# Nanobody mutations against probable cold shock protein A

Target, probable cold shock protein A: MPQGTVKWFNEEKGFGFITPDDGGKDLFVHFSAITGSTGFRTLQENQRVQFEVQASDRGPQAASVSVI

Starting nanobody, numbered sequentially along the chain: QVQLQESGGGLVQAGGSLRLSCTTSGFTLEVLSDSWFRQAPGEEREFVGAINAGGDFTDYADSVEGRFTISRDNAKNTFYLQMNSLKTEDTAVYYCARLVLLGDYFSPDSIEEVWGQGTQVTVSS

Structure prediction before any mutation:
């Protein structure tokens, strides 16, 4: 699975961006894509994550995001 | 411009229920999520719950999970917070918020969050 580092995540807005390890564009991540949590779904700046990439008309976005 | 207005707040006894409504209006290209937050006196605003654009995913704070339910009625441009089994700790001003995409592509500059003015919920013992 692709891996990357959380660039930033805004807890109030419920979205942020991930910098992929492979040098691709920063990926949009919505809180609904975060897995492995039983409560408030959030990420922290500089967290290491694994994810899938989903294409969309609005550009690629992260899916199935989990902290590693 | 997108506008949000909460309604349905008030006084309720512990163990009771309330349903909050957030009526939305104005132009938007795409809704990304709808959410509820609350703020008790002397505390920071906290996340209560959210529903995604498709309506098939919801997320709740641990403190309200199992008691609160978010739903949406697109025909009425309204989303809701059903609050059951209310506790005195649920006393707060409740705010609705909507995350919208205003541009063609995901970017920090094209994503905006819009807030309502808040409605008071008071749970008495």
């Amino acid at each position: 699975m692709p891996q990357g580092t959380v660039k930033w995540f805004n807890e109030e807005k419920g979205f942020g961006f991930i910098t992929p390890d492979d040098g691709g564009k920063d990926l949009f991540v919505h809180f609904s894509a975060i897995t492995g949590s039983t409560g408030f779904r959030t990420l922290q700046e500089n967290q290491r994550v694994q994810f899938e990439v989903q294409a969309s008309d609005r550009g690629p976005q992260a899916a199935s995001v989990s902290v590693i | 411009q997108v506008q949000l207005q909460e309604s349905g707040g008030g006084l309720v006894q512990a163990g009771g229920s309330l349903r909050l409504s957030c009526t939305t209006s104005g132009f938007t290209l795409e809704v990304l999520s709808d959410s509820w937050f609350r703020q008790a006196p002397g505390e920071e605003r906290e996340f209560v719950g959210a529903i995604n654009a498709g309506g098939d995913f919801t997320d709740y704070a641990d403190s309200v999970e199992g008691r609160f339910t978010i739903s949406r009625d697109n025909a009425k441009n309204t989303f809701y917070l059903q609050m059951n089994s209310l506790k005195t700790e649920d006393t707060a001003v409740y705010y609705c918020a909507r995350l919208v995409l205003l541009g063609d592509y995901f970017s920090p500059d094209s994503i905006e969050e819009v807030w309502g003015q808040g409605t008071q919920v008071t749970v008495s013992s």

All structures and binding effects here are computed predictions, not experimental findings.

## 1. N52L

N52L leaves the binder's predicted hold looser than that of the starting design, our initial reference. In CDR2, Asn52 only grazes target His30 and Ser32. The mutant cannot be placed reliably, but leucine may suit these polar neighbours less well than an amide does.

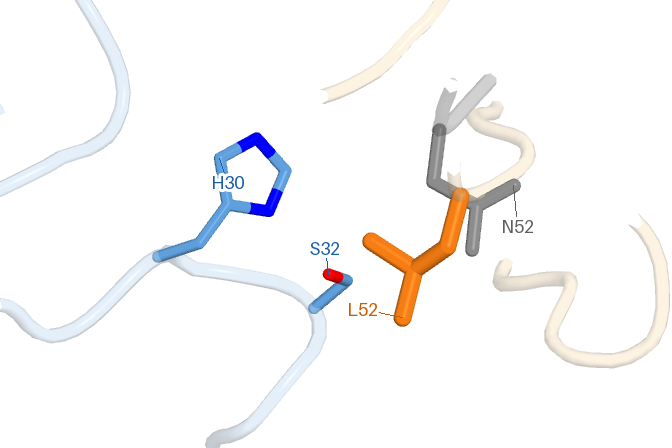
N52L beside target His30 and Ser32, with the old side chain gray, the new one orange and target residues blue. Only one of the repeated predictions is pictured each time, with dashes for its possible hydrogen bonds; the description keeps to bonds found in a majority of the models.

## 2. F57P and D59F

Given F57P and D59F, the model expects diminished binding. In CDR2, Phe57 rests against target Phe31, Ser32 and Arg41, while binder Asp59 salt-bridges that arginine and hydrogen-bonds to its backbone. No dependable pose emerges; losing the charge or constraining the backbone with proline could each be responsible.

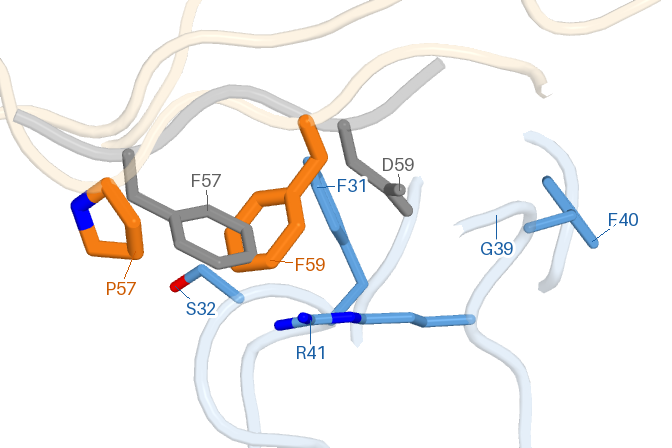
F57P and D59F near target Phe31, Ser32, Phe40 and Arg41.

## 3. L32M and D59L

In the L32M, D59L mutant, predicted recognition is poorer. Leu32 of CDR1 brushes target Phe28 and His30. The new contacts are uncertain, but leucine at 59 cannot salt-bridge target Arg41, a plausible cost that remains entangled with the methionine's effect.

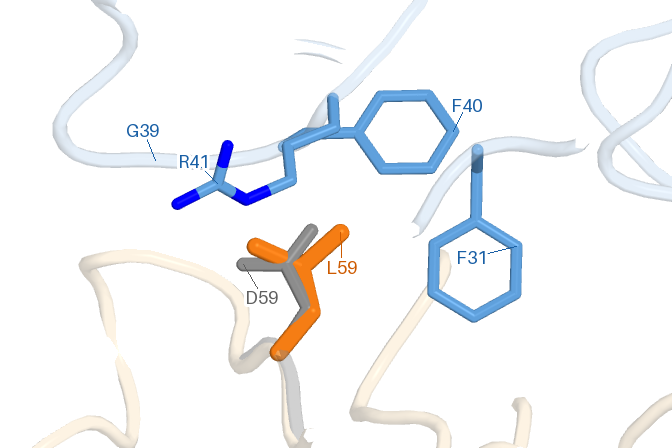
D59L overlaid on the reference pose, near target Phe31, Phe40 and Arg41.

## 4. S33A and P108A

S33A with P108A renders the binder less sticky in the model. Ser33 of CDR1 hydrogen-bonds to target His30, and Pro108 of CDR3 lies against target Trp8 and Phe17. The mutant's placement is unresolved, and either the missing hydroxyl or the missing ring may matter.

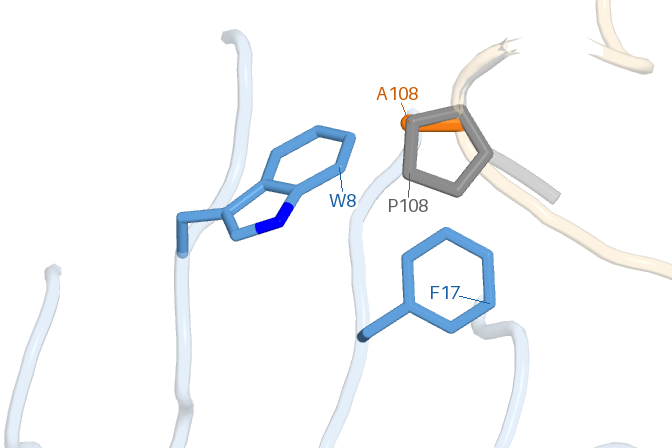
P108A beside target Trp8 and Phe17.

## 5. D104N

D104N leaves the predicted hold about as it was, so the reference stays. Either side chain at this CDR3 position only skims target Asp57 and Arg58, suggesting that its charge matters little. Contacts shift elsewhere, including loss of the bond from binder Ser33 to target His30, with no clear net effect.

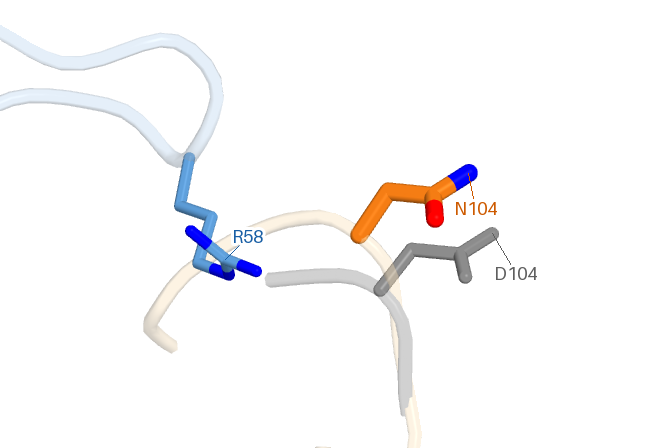
D104N beside target Arg58.

## 6. F57Y and L99I

With F57Y and L99I, binding is expected to diminish. The first adds a hydroxyl to the ring facing target Phe31, Ser32 and Arg41; the second moves a branch in the CDR3 side chain touching target Phe15. Both are conservative, and without a trustworthy pose the loss goes unexplained.

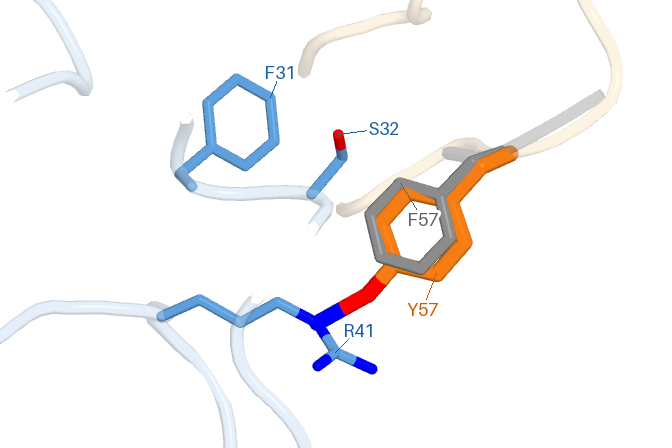
F57Y near target Phe31, Ser32 and Arg41.

## 7. F106H

The F106H mutant shows poorer modelled recognition. Phe106 of CDR3 nestles against target Phe28, Arg58 and Gln61, sharing a backbone hydrogen bond with the arginine. Smaller and more polar, histidine probably fills this site less well, though its contacts cannot be assigned.

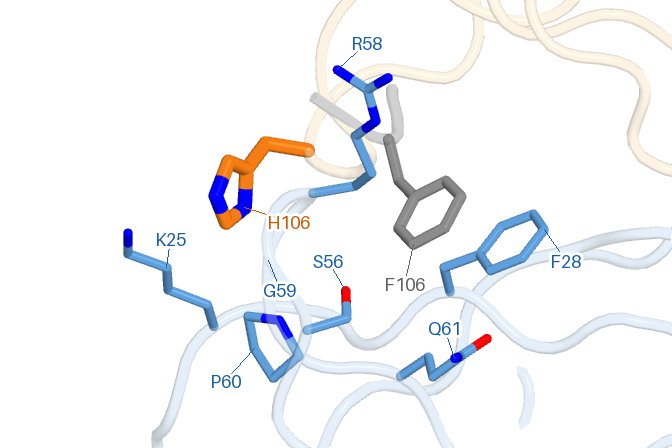
F106H overlaid on the reference pose, near target Phe28, Arg58 and Gln61.

## 8. F106V and E113H

F106V and E113H together reduce the binder's predicted stickiness. Glu113 of CDR3 touches target Lys13 but also sits near the like charge of target Glu12, so replacing it could cut either way. Valine removes the ring facing target Phe28. No reliable structure helps separate these effects.

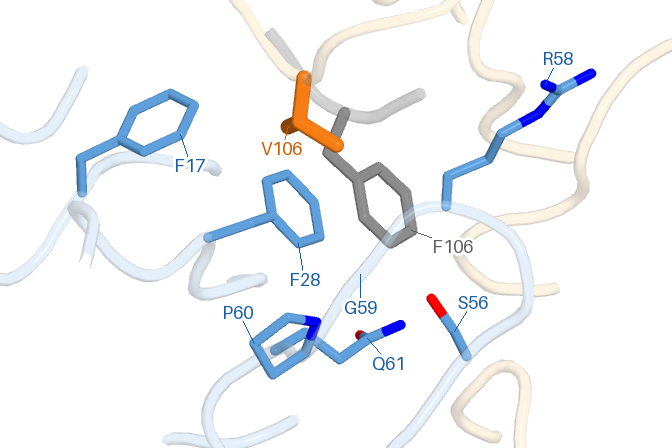
F106V near target Phe28, Arg58 and Gln61.

## 9. F57H and P108M

F57H with P108M loosens the computed hold, and the starting design remains the reference. Histidine brings polarity toward target Phe31, while flexible methionine replaces the rigid ring on target Trp8 and Phe17. Either might impair packing, but the bound arrangement is uncertain.

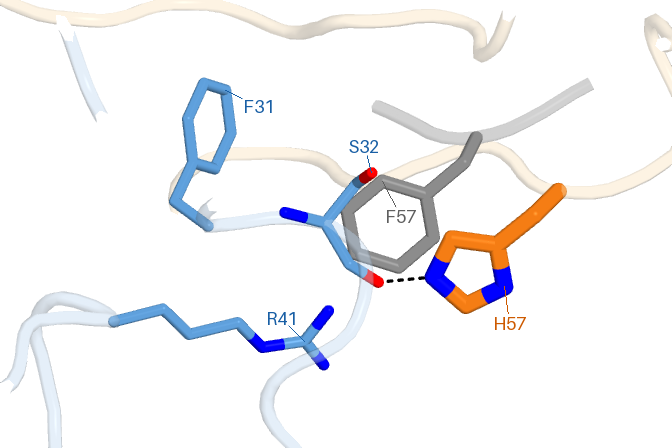
F57H near target Phe31, Ser32 and Arg41.

## 10. S33N

Given S33N, the model expects improved binding, and this mutant becomes the reference. Like serine, Asn33 hydrogen-bonds to target His30, but it also bonds to the backbone of target Lys13 and touches target Phe31. The longer amide apparently bridges partners that the hydroxyl cannot span.

Elsewhere, binder Leu32 and Thr58 gain backbone hydrogen bonds to target His30 and Arg41, respectively. Binder Asn52 settles against target Ser32, while framework Trp115 leaves target Glu12.

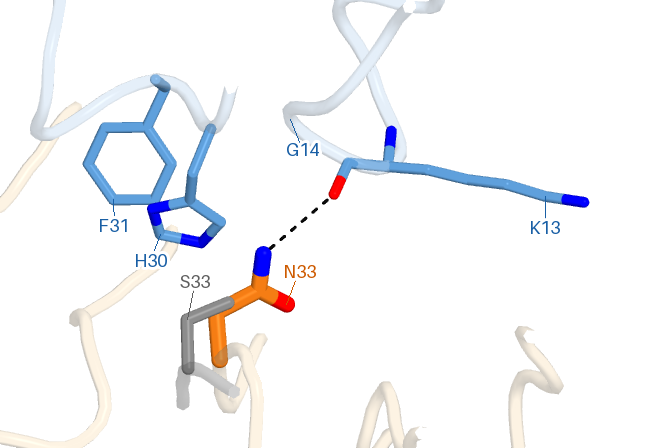
S33N among target Lys13, Gly14, His30 and Phe31.

## 11. N33Y

In the N33Y mutant, predicted recognition is far poorer than in the new reference. Tyrosine replaces the amide linking target His30 and the Lys13 backbone. No convincing pose results; the ring is probably too bulky for a site that accepts serine and asparagine.

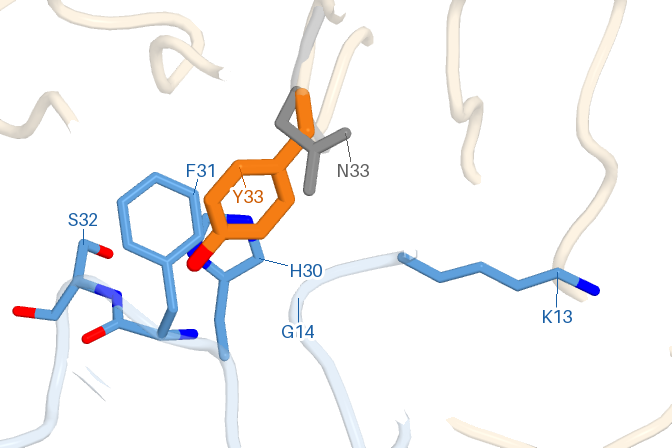
N33Y overlaid on the reference pose, near target Lys13, His30 and Phe31.

## 12. N33F and Y105N

N33F with Y105N renders the binder far less sticky in the model. Phenylalanine cannot reproduce the side-chain hydrogen bonds of Asn33, and Y105N removes a CDR3 ring from target Arg58. The result fits crowding at 33, although the pose is uncertain and neither mutation is isolated.

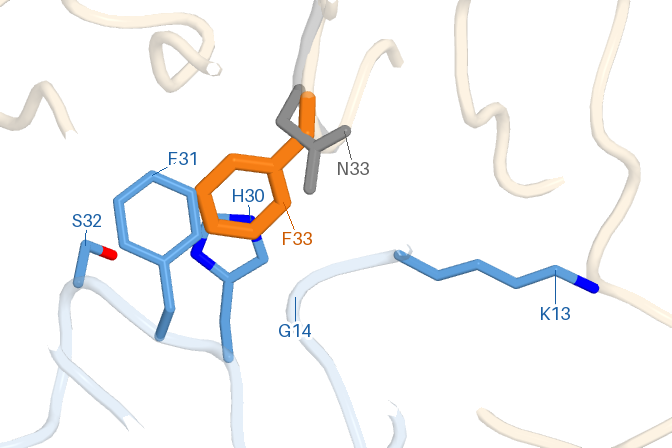
N33F overlaid on the reference pose, near target Lys13, His30 and Phe31.

## 13. L101P and F106Y

L101P and F106Y leave the predicted hold tighter, and both join S33N in the reference. In CDR3, Pro101 keeps leucine's contact with target Arg58 and adds a backbone hydrogen bond to it. Binder Tyr106 still meets target Phe28 and Arg58, but gives up the backbone bond and the contact with target Gln61. Binder Tyr105 also parts from the arginine.

Proline may steady the loop while tyrosine preserves aromatic packing, but the gain belongs to the pair.

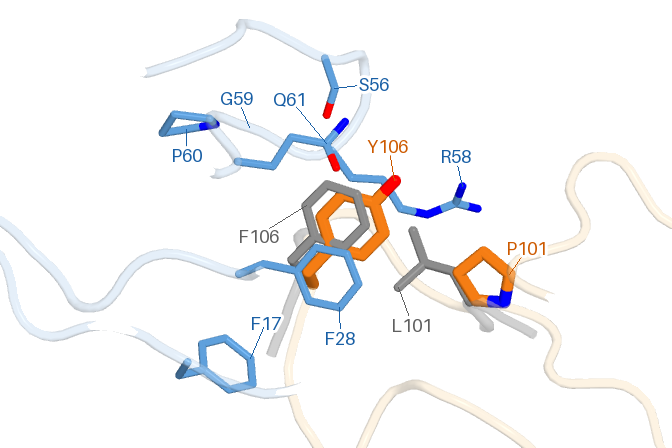
L101P and F106Y near target Phe28, Arg58 and Gln61.

## 14. F57I

With F57I, binding is expected to improve, and the mutation is carried forward. In the outgoing reference, Phe57 touches target Ser32 and Arg41 but no longer Phe31. Isoleucine reaches all of them, suggesting that a compact, branched hydrophobe fits better than a flat ring.

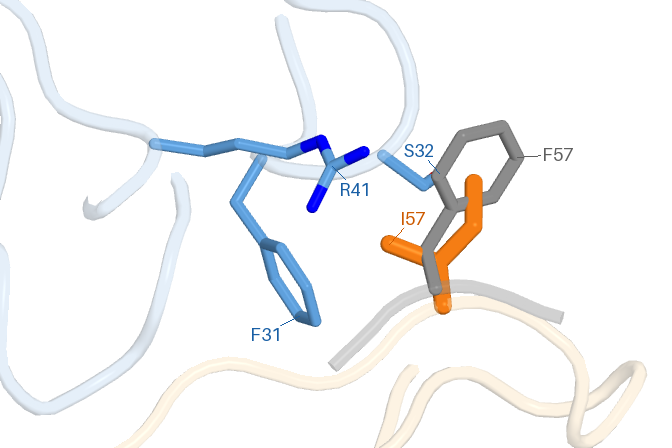
F57I near target Phe31, Ser32 and Arg41.

## 15. I57W

In the I57W mutant, modelled recognition is far poorer. The fit of Ile57 against target Phe31, Ser32 and Arg41 gives way to an unresolved pose. Tryptophan likely overfills the space, consistent with isoleucine outperforming phenylalanine.

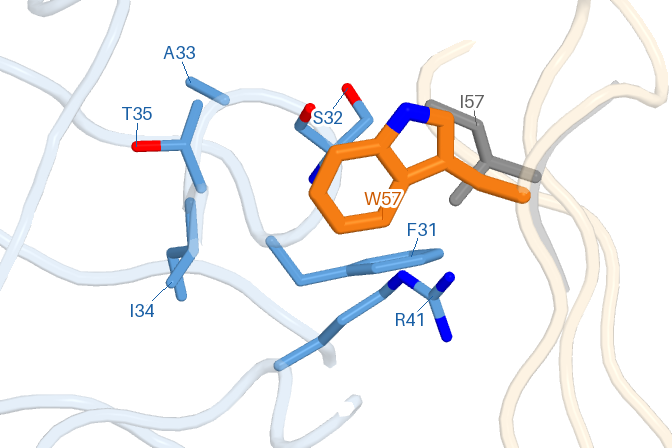
I57W near target Phe31, Ser32, Ile34 and Arg41.

## 16. D59Y and P108V

D59Y and P108V make the binder far less sticky by prediction. Tyr59 retains contact with target Phe31 and Phe40 and bonds to the backbone of target Glu11, but loses every interaction aspartate has with target Arg41. Binder Val108 reaches target Trp8 but not Phe17. Binder Phe47 and Ala50 also lose their contacts with target aromatic rings, so the cost may be spread over several sites.

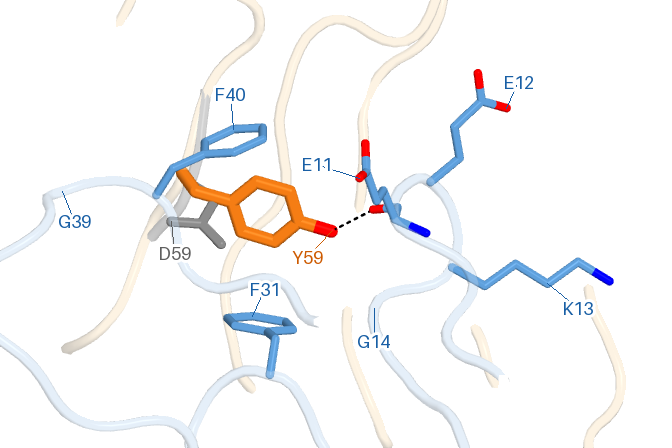
D59Y near target Glu11, Phe31 and Phe40.

## 17. L32Y and P101E

L32Y with P101E leaves the computed hold far looser, and the reference stands. Tyr32 keeps leucine's contact with target Phe28 and its backbone bond to target His30, but no longer packs against that histidine. Binder Glu101 touches target Arg58 without proline's backbone bond and, despite its opposite charge, forms no salt bridge. A bridge gained between framework Arg45 and target Glu12 evidently does not compensate.

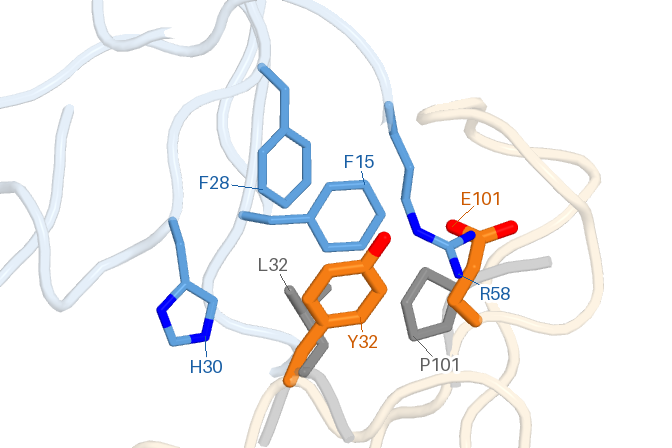
L32Y and P101E near target Phe15, Phe28, His30 and Arg58.

## The final design and the target's preferences

The best design carries S33N, F57I, L101P and F106Y. It is predicted to bind far better than the start, with moderate confidence in the modelled interface.

Final nanobody: QVQLQESGGGLVQAGGSLRLSCTTSGFTLEVLNDSWFRQAPGEEREFVGAINAGGDITDYADSVEGRFTISRDNAKNTFYLQMNSLKTEDTAVYYCARLVPLGDYYSPDSIEEVWGQGTQVTVSS

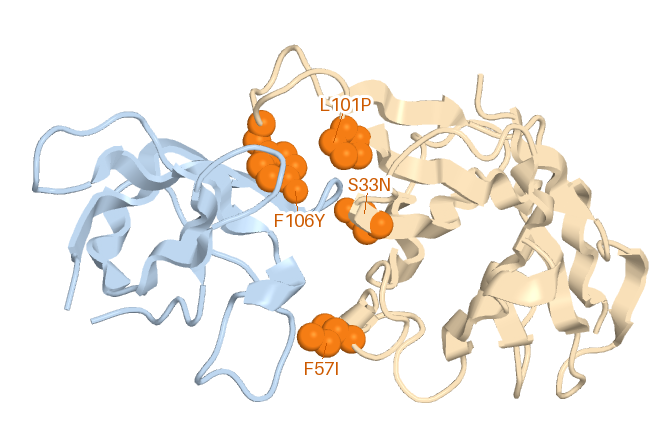
The final complex, with the target pale blue, the binder pale orange and the mutated side chains as orange spheres.

The predictions favor covering the target's aromatic surface with well-fitted hydrophobic groups. Binder Pro108 covers target Trp8 and Phe17, binder Leu99 and Ile111 meet target Phe15, and binder Leu32 and Tyr106 meet target Phe28. Salt bridges accompany this packing, from binder Glu30, Asp59 and Glu113 to target Arg58, Arg41 and Lys13, respectively.

Single mutations give the clearest preferences: a small hydrogen-bonding amide at binder position 33, a compact branched hydrophobe at 57, asparagine over leucine at 52, and phenylalanine over histidine at 106. Paired mutations suggest, less firmly, keeping Asp59 and Pro108 and combining Pro101 with Tyr106.

The predictions argue most strongly against bulky rings at 33 and tryptophan at 57. They also caution against giving up the salt bridge to target Arg41 or the backbone bond from binder position 101 to target Arg58.